The target is the J domain of chaperone protein dnaJ 49 from Arabidopsis thaliana.

Target sequence: DYYAILGLEKNCSVDEIRKAYRKLSLKVHPDKNKAPGSEEAFKKVSKAFTCLSDGNSRRQFDQVG

Starting antibody Fv, numbered sequentially along each chain: VH: EVQLVQSGAEVKKPGASVKVSCKASGYTFTYHDIHWVRQAPGQGLEWIGGIMVLFGYTFYRRKFQGRVTMTADTSTSTVYMELSSLRSEDTAVYYCARVEFPSDPLGYWGQGTLVTVSS VL: DVQVTQSPSSLSASVGDRVTITCRSSESVEDDDGFKGLSWYLHKPGKAPQLLIYEISNRASGVPDRFSGSGSGTDFTLTISSLQPEDFATYYCQQNFDKERTFGQGTKVEIK

Here is the predicted structure of the unmutated complex.
Amino acid sequence: DYYAILGLEKNCSVDEIRKAYRKLSLKVHPDKNKAPGSEEAFKKVSKAFTCLSDGNSRRQFDQVG
Amino acid sequence: EVQLVQSGAEVKKPGASVKVSCKASGYTFTYHDIHWVRQAPGQGLEWIGGIMVLFGYTFYRRKFQGRVTMTADTSTSTVYMELSSLRSEDTAVYYCARVEFPSDPLGYWGQGTLVTVSS
Amino acid sequence: DVQVTQSPSSLSASVGDRVTITCRSSESVEDDDGFKGLSWYLHKPGKAPQLLIYEISNRASGVPDRFSGSGSGTDFTLTISSLQPEDFATYYCQQNFDKERTFGQGTKVEIK
Repeated sequence: DYYAILGLEKNCSVDEIRKAYRKLSLKVHPDKNKAPGSEEAFKKVSKAFTCLSDGNSRRQFDQVG
Repeated sequence: EVQLVQSGAEVKKPGASVKVSCKASGYTFTYHDIHWVRQAPGQGLEWIGGIMVLFGYTFYRRKFQGRVTMTADTSTSTVYMELSSLRSEDTAVYYCARVEFPSDPLGYWGQGTLVTVSS
Repeated sequence: DVQVTQSPSSLSASVGDRVTITCRSSESVEDDDGFKGLSWYLHKPGKAPQLLIYEISNRASGVPDRFSGSGSGTDFTLTISSLQPEDFATYYCQQNFDKERTFGQGTKVEIK
């Protein structure tokens, strides 16, 4: 669930999605976080962002989950 | 060291398209967005848009929406920007630049590609 | 979307002078999580632009101490404390707060 990955409610705005992405990237980006799993976390956060920040893909995701 | 090397200068006629390449090296290609900025003669810098290389997600300045396409080829670590329906005012030097983490400034730049549109 | 306006459009100065360039945004470039989406760039003819300052006041790697950034709200400045011959260039502020980035018009600094 992309909303859960970003820690957001389904009714959140695009601006909230962008802020959540920036905040989470600070924690997981591989340039700063070398812990095991950081690259995988960065990929998950980035995927959630790309889906929810585009109106068409967000609408499709909201229909099927 | 981080390097962005762009393709060579182009001369085009109005109505044509141009595709500029930007080959990245010295870092993990999928970890950083690539943005494009241009400067027309006598003008300031103008942001065109960018691509999240990891997933090919693009976002363009509205002025360019419908005329610009950015793509990435992870196998060659290369980003492309294609601008269609060229006009004389598209004559400019085009730069690719890497977005830096965490504050998102444009920290590394390609050498620039002159695109000249003339009849 | 957020616009930025620079002043002056050009200036002439001597080596050793203190130079101040201002940038004004149409809206705040700071969010409540502390992100500050304002950067400064140097651009010389025939060369790629160079990042000088990010997040209003942080000097990028390798940028000399004579460059400093300051400001808050919608008013920002770039200061060159003692102008050097290599500082002849055009300087741009950029907001990277909004999804569409915008550059100021540029300030050309000419050495007398």

All structures and effects on binding described here are computed predictions, not laboratory measurements.

## Round 1: heavy 55

The binder bearing the substitution of heavy phenylalanine 55 to tyrosine is predicted to engage the target more tightly than the starting design does. In CDR-H2, the phenylalanine lies against a target helix at Ser46, Lys47 and Thr50. Tyrosine keeps these contacts and adds a hydrogen bond to the backbone of target Lys43, although heavy Tyr57 loses its hydrogen bond to target Ser53. The gain probably comes from the hydroxyl finding a partner while the ring stays seated. This design becomes the current lead.

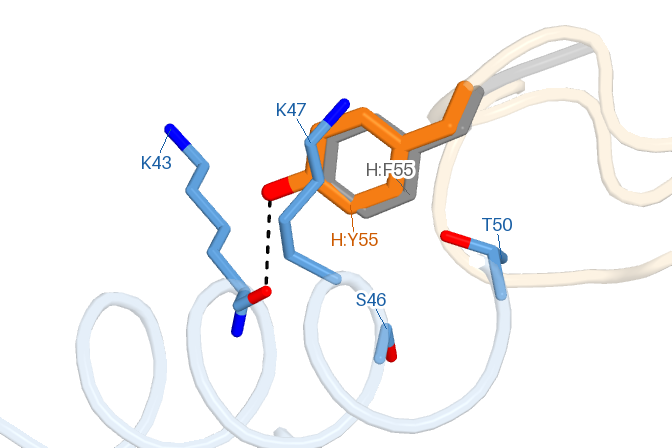
Heavy phenylalanine 55 to tyrosine beside target Lys43, Ser46, Lys47 and Thr50, with the old side chain in gray, the new one in orange and target residues in blue. In every panel, a dashed line is a polar contact in that particular model; the text counts only contacts that most of the models share.

## Round 2: heavy 57 and 101

Predicted affinity following the substitutions of heavy tyrosine 57 to arginine and heavy phenylalanine 101 to valine turns out higher. In CDR-H2, arginine retains the tyrosine's contact with target Thr50, reaches Asp54 and hydrogen-bonds to the backbone of Ser53. In CDR-H3, the smaller valine still meets target His29 and Lys32 but gives up Ser25 and Leu26.

Elsewhere, heavy Met52 leaves target Thr50, and some contacts of the starting design return, including the salt bridge from heavy Asp104 to target Arg22. A long, basic side chain may suit the polar region near target Asp54, but neither substitution is tested alone, so the credit cannot be assigned. Both are carried forward.

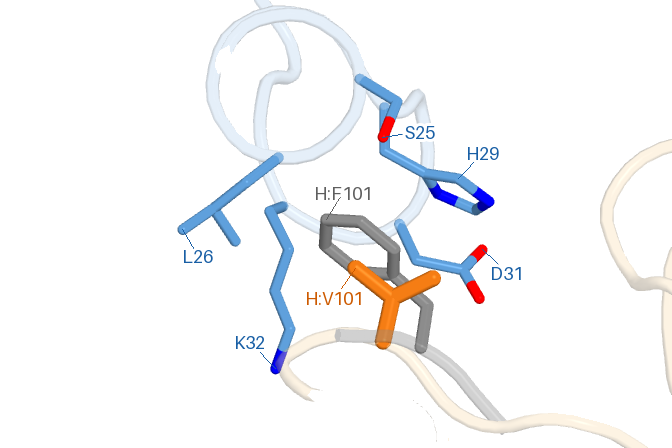
Heavy phenylalanine 101 to valine, with target Ser25, Leu26, His29, Asp31 and Lys32.

## Round 3: light 101

Following the substitution of light arginine 101 to tryptophan, the binder is expected to bind the target more tightly. Neither residue makes a lasting contact with the target from this CDR-L3 position, and the differences appear in the heavy chain. Heavy Pro102 shifts from target Leu26 to Tyr21 and Ser25, heavy Arg57 leaves target Asp54, and heavy Glu100 comes near the like charge of target Asp31.

Tryptophan may help position the neighboring CDR-H3 loop, though these mixed changes do not clearly explain the gain. The substitution joins the current lead.

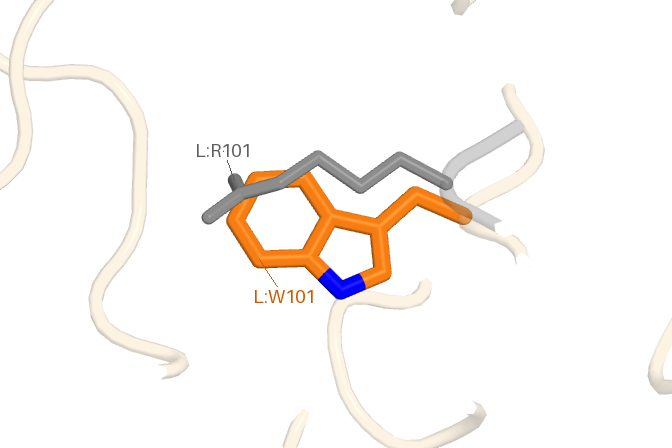
Light arginine 101 to tryptophan, with no target residue close enough to be drawn.

## Round 4: light 35

The computed effect on affinity of changing light phenylalanine 35 to leucine is detrimental. The CDR-L1 phenylalanine rests against target Arg22, whereas leucine touches both Arg22 and Lys19. Light Asn96 also gains a backbone hydrogen bond to target Arg22, but light Asp32 and Asp33 lose their salt bridges to target Lys19.

An aromatic face can interact favorably with arginine's flat, charged group in a way that leucine cannot. That difference, together with the broken salt bridges, plausibly outweighs the new contacts. Phenylalanine is retained.

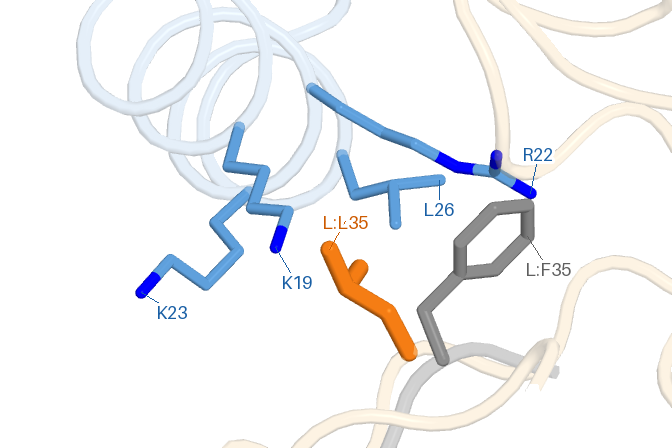
Light phenylalanine 35 to leucine, with target Lys19, Arg22, Lys23 and Leu26.

## Round 5: light 97

Changing light phenylalanine 97 to tyrosine leaves the modelled stability of the complex about the same. This CDR-L3 residue forms a backbone hydrogen bond to target Arg18 with either side chain, so the added hydroxyl appears to have little to do. Light Asp33 loses its salt bridge to target Lys19 without evident cost. The current lead stays as it is.

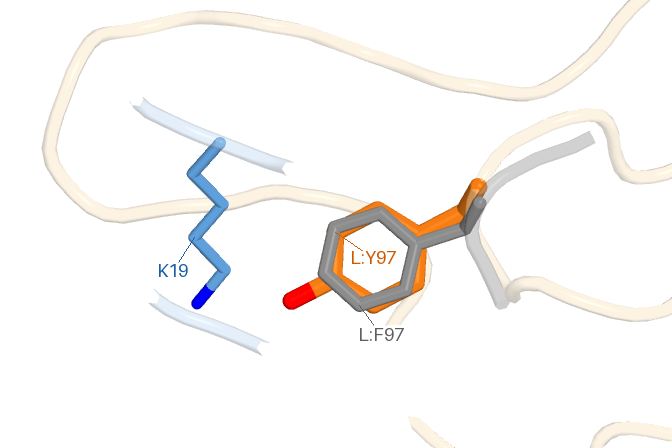
Light phenylalanine 97 to tyrosine, with target Lys19.

## Round 6: light 31

Under the substitution of light aspartate 31 to glutamate, predicted affinity does not move appreciably. The CDR-L1 aspartate sits against target Lys19, while the longer glutamate only grazes Lys19 and Arg22. Light Asp33 exchanges its salt bridges with target Lys19 and Lys23 for a pairing with Arg22. The loop keeps its negative charge and seems able to change partners along this basic helix. The substitution is not adopted.

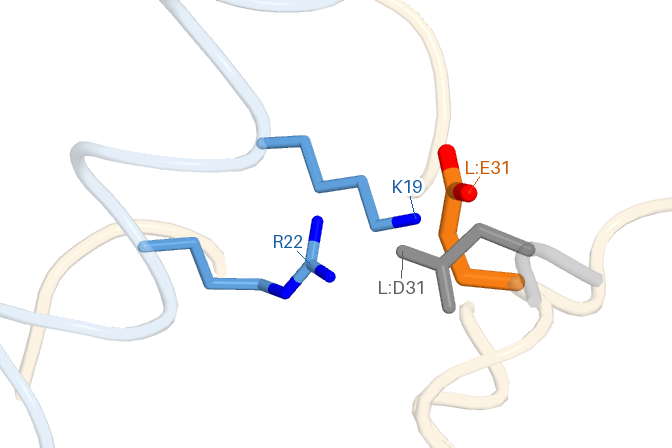
Light aspartate 31 to glutamate, with target Lys19 and Arg22.

## Round 7: light 35

The binder bearing the substitution of light phenylalanine 35 to lysine is predicted to engage the target far less tightly than the current lead does. Lysine still touches target Arg22, but heavy Pro102 loses its contacts with target Tyr21 and Ser25.

Like leucine, lysine removes the aromatic ring. It also places a positive charge beside an arginine, which probably explains why it fares worse. Continued contact evidently counts for little when the chemistry is mismatched, and the current lead keeps phenylalanine.

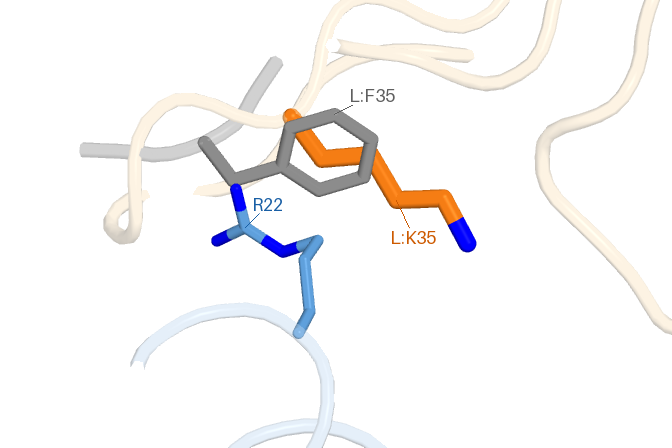
Light phenylalanine 35 to lysine, with target Arg22.

## Round 8: heavy 54

Computed affinity following the substitution of heavy leucine 54 to threonine turns out lower. The CDR-H2 leucine nestles against target Phe42 and Lys43, whereas threonine has no persistent contact with the target. Heavy Tyr55 regains contact with target Thr50, apparently without making up the loss. Threonine is likely too short and too polar to cover the surface offered by a phenyl ring and the hydrocarbon stem of a lysine. Leucine stays.

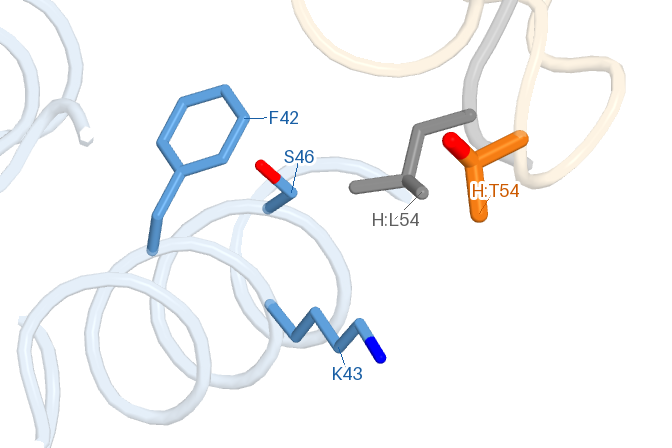
Heavy leucine 54 to threonine, with target Phe42, Lys43 and Ser46.

## Round 9: light 31

Following the substitution of light aspartate 31 to proline, the binder is expected to bind less tightly. The position's contact with target Lys19 disappears, and heavy Pro102 slips from target Tyr21 and Ser25 back to Leu26.

Glutamate is tolerated here despite only marginal contact, so losing touch with the lysine is unlikely to be the whole cause. Proline also removes a negative charge and restricts the CDR-L1 backbone, either of which may matter more. The current lead is unchanged.

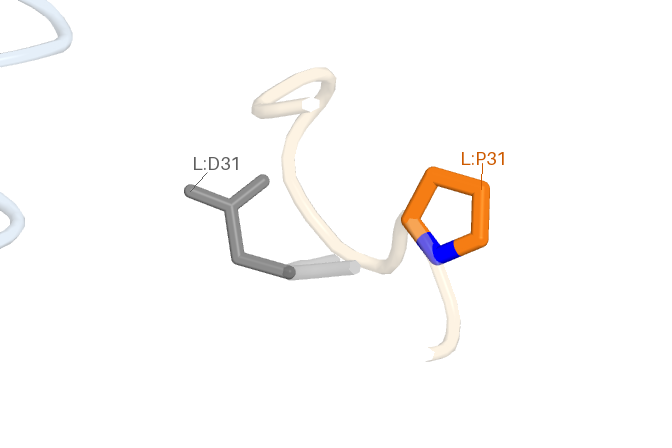
Light aspartate 31 to proline, with the old binder laid onto the new pose and no target residue close enough to be drawn.

## Round 10: light 55

Essentially no effect on affinity is expected from changing light glutamate 55 to aspartate. The CDR-L2 glutamate forms a salt bridge with target Arg22, which the shorter aspartate no longer reliably reaches. That bridge may be dispensable because heavy Asp104 also pairs with the arginine and the local charge is preserved. The current lead keeps glutamate.

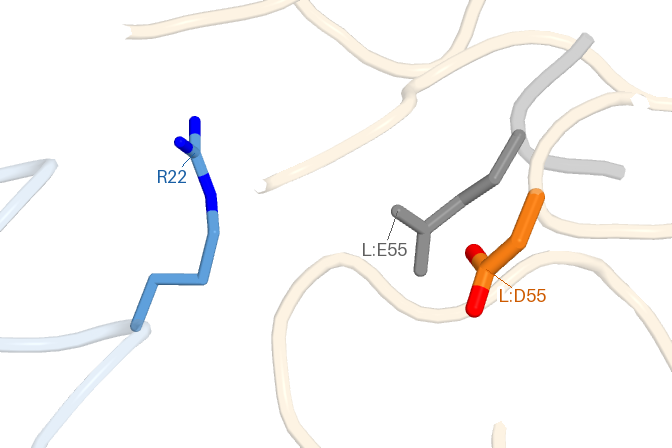
Light glutamate 55 to aspartate, with target Arg22.

## Round 11: heavy 52

Changing heavy methionine 52 to proline is predicted to destabilize the complex greatly. From CDR-H2, methionine spans target Tyr21, Ser46 and Phe49, and proline holds none of these contacts. Nearby, heavy Leu54 loses target Phe42, while heavy Arg57 trades its hydrogen bond to the backbone of target Ser53 for one to that of Thr50 and forms a salt bridge with Asp54.

Proline probably both uncovers a largely aromatic patch and distorts the loop, and the new polar contacts do not compensate. The substitution is discarded.

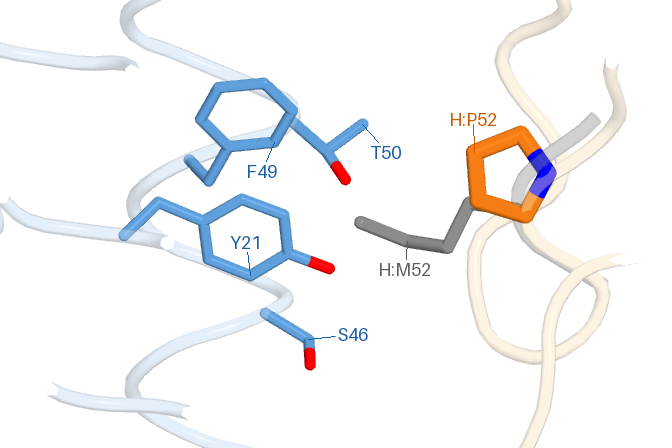
Heavy methionine 52 to proline, with target Tyr21, Ser46, Phe49 and Thr50.

## Round 12: heavy 57

Under the substitution of heavy arginine 57 to lysine, modelled affinity stays about level. Arginine lies against target Thr50 and hydrogen-bonds to both the backbone and side chain of Ser53. Lysine keeps only the Thr50 contact. The hydrogen bonds therefore seem to add little net benefit, and either long, basic residue serves. Arginine remains in the current lead.

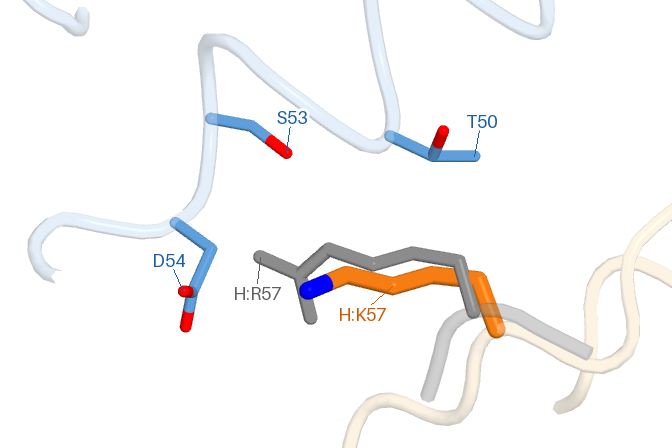
Heavy arginine 57 to lysine, with target Thr50, Ser53 and Asp54.

## Round 13: heavy 54 and light 31

The binder bearing the substitutions of heavy leucine 54 to phenylalanine and light aspartate 31 to proline is predicted to engage the target far less tightly than the current lead does. Heavy Phe54 loses target Phe42 and merely brushes Lys43. Light Pro31 only skims target Lys19 and Arg22, while light Asp33 switches its ionic pairing from Lys19 and Lys23 to Arg22.

The proline is unfavorable by itself in round 9. The larger loss here suggests that phenylalanine adds a cost, perhaps because a rigid ring cannot settle where the branched leucine does. Neither substitution is kept.

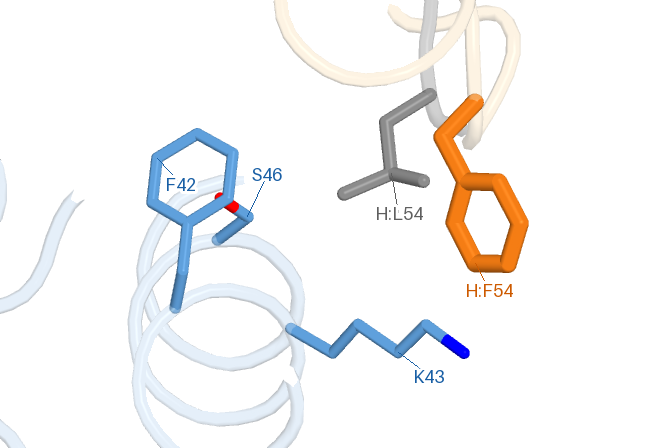
Heavy leucine 54 to phenylalanine, with target Phe42, Lys43 and Ser46.

## Round 14: light 98

Predicted affinity following the substitution of light aspartate 98 to valine turns out lower. The CDR-L3 aspartate makes a backbone hydrogen bond to target Arg18, whereas valine has no sustained target contact. Heavy Pro102 again moves from target Tyr21 and Ser25 to Leu26. A beta-branched side chain may alter the backbone geometry that the bond needs, and removing an acid near an arginine may also contribute. Aspartate is retained.

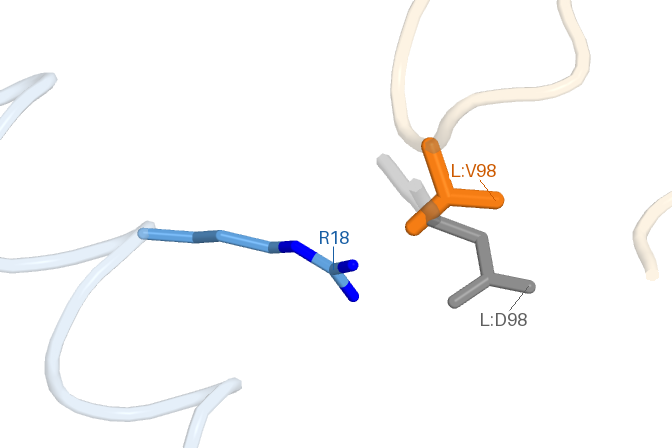
Light aspartate 98 to valine, with target Arg18.

## Round 15: heavy 54 and 102

The computed effect on affinity of changing heavy leucine 54 to tyrosine and heavy proline 102 to leucine is strongly detrimental. Tyrosine keeps target Lys43 but loses Phe42. In CDR-H3, proline touches target Tyr21 and Ser25 and makes a backbone hydrogen bond to Arg22. Its replacement instead meets Arg18, Tyr21 and Phe49 and lacks that bond. Light Phe97 also loses its backbone hydrogen bond to target Arg18.

A poorly fitting ring and a reshaped CDR-H3 are both plausible causes, and their shares cannot be separated. Neither substitution is carried forward.

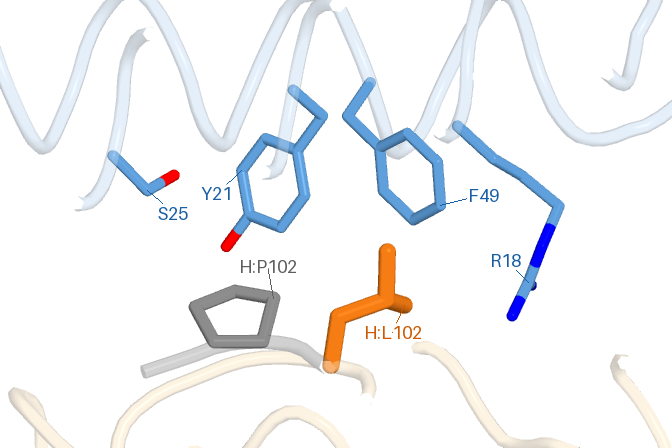
Heavy proline 102 to leucine, with target Arg18, Tyr21, Ser25 and Phe49.

## Final design and target preferences

The best design overall is that of round 3, which is predicted to bind far more tightly than the starting design. It combines heavy phenylalanine 55 to tyrosine, heavy tyrosine 57 to arginine, heavy phenylalanine 101 to valine and light arginine 101 to tryptophan.

Final sequence: VH: EVQLVQSGAEVKKPGASVKVSCKASGYTFTYHDIHWVRQAPGQGLEWIGGIMVLYGRTFYRRKFQGRVTMTADTSTSTVYMELSSLRSEDTAVYYCARVEVPSDPLGYWGQGTLVTVSS VL: DVQVTQSPSSLSASVGDRVTITCRSSESVEDDDGFKGLSWYLHKPGKAPQLLIYEISNRASGVPDRFSGSGSGTDFTLTISSLQPEDFATYYCQQNFDKEWTFGQGTKVEIK

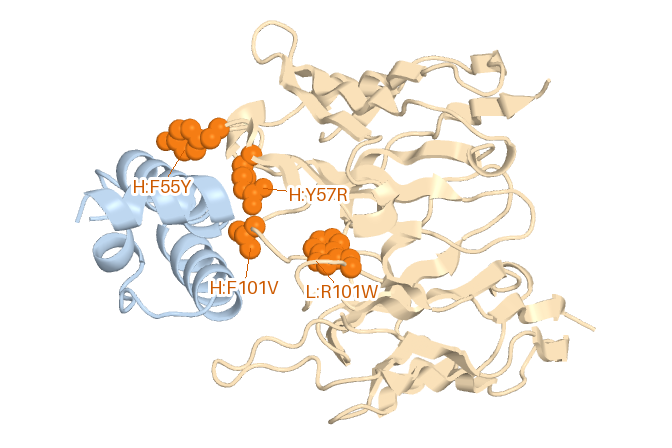
The whole final complex, with the target in pale blue, the binder in pale orange and the side chains that differ from the start as orange spheres.

The predictions favor closely fitted hydrophobic residues in CDR-H2: a flexible methionine at heavy 52 against target Tyr21 and Phe49, and a leucine at heavy 54 against target Phe42, a contact that every tested replacement loses. Beside them, they favor a hydrogen-bonding tyrosine at heavy 55 and accept arginine or lysine at heavy 57. Heavy Tyr31 and His32, never varied, meet the target loop from His29 to Asp31. Heavy Val101 and Pro102 cover the adjoining helix, possibly with indirect support from light Trp101.

Opposite target Arg18, Lys19, Arg22 and Lys23, the predictions favor an acidic surface, supplied by light Asp31, Asp32, Asp33 and Asp98 and heavy Asp104, with an aromatic ring at light 35 against target Arg22. Conservative substitutions at light 31, 55 and 97 make little difference. The changes to avoid, on these predictions, are leucine or especially lysine at light 35, valine at light 98, proline at heavy 52 or light 31, and a small polar residue, or probably an aromatic one, at heavy 54.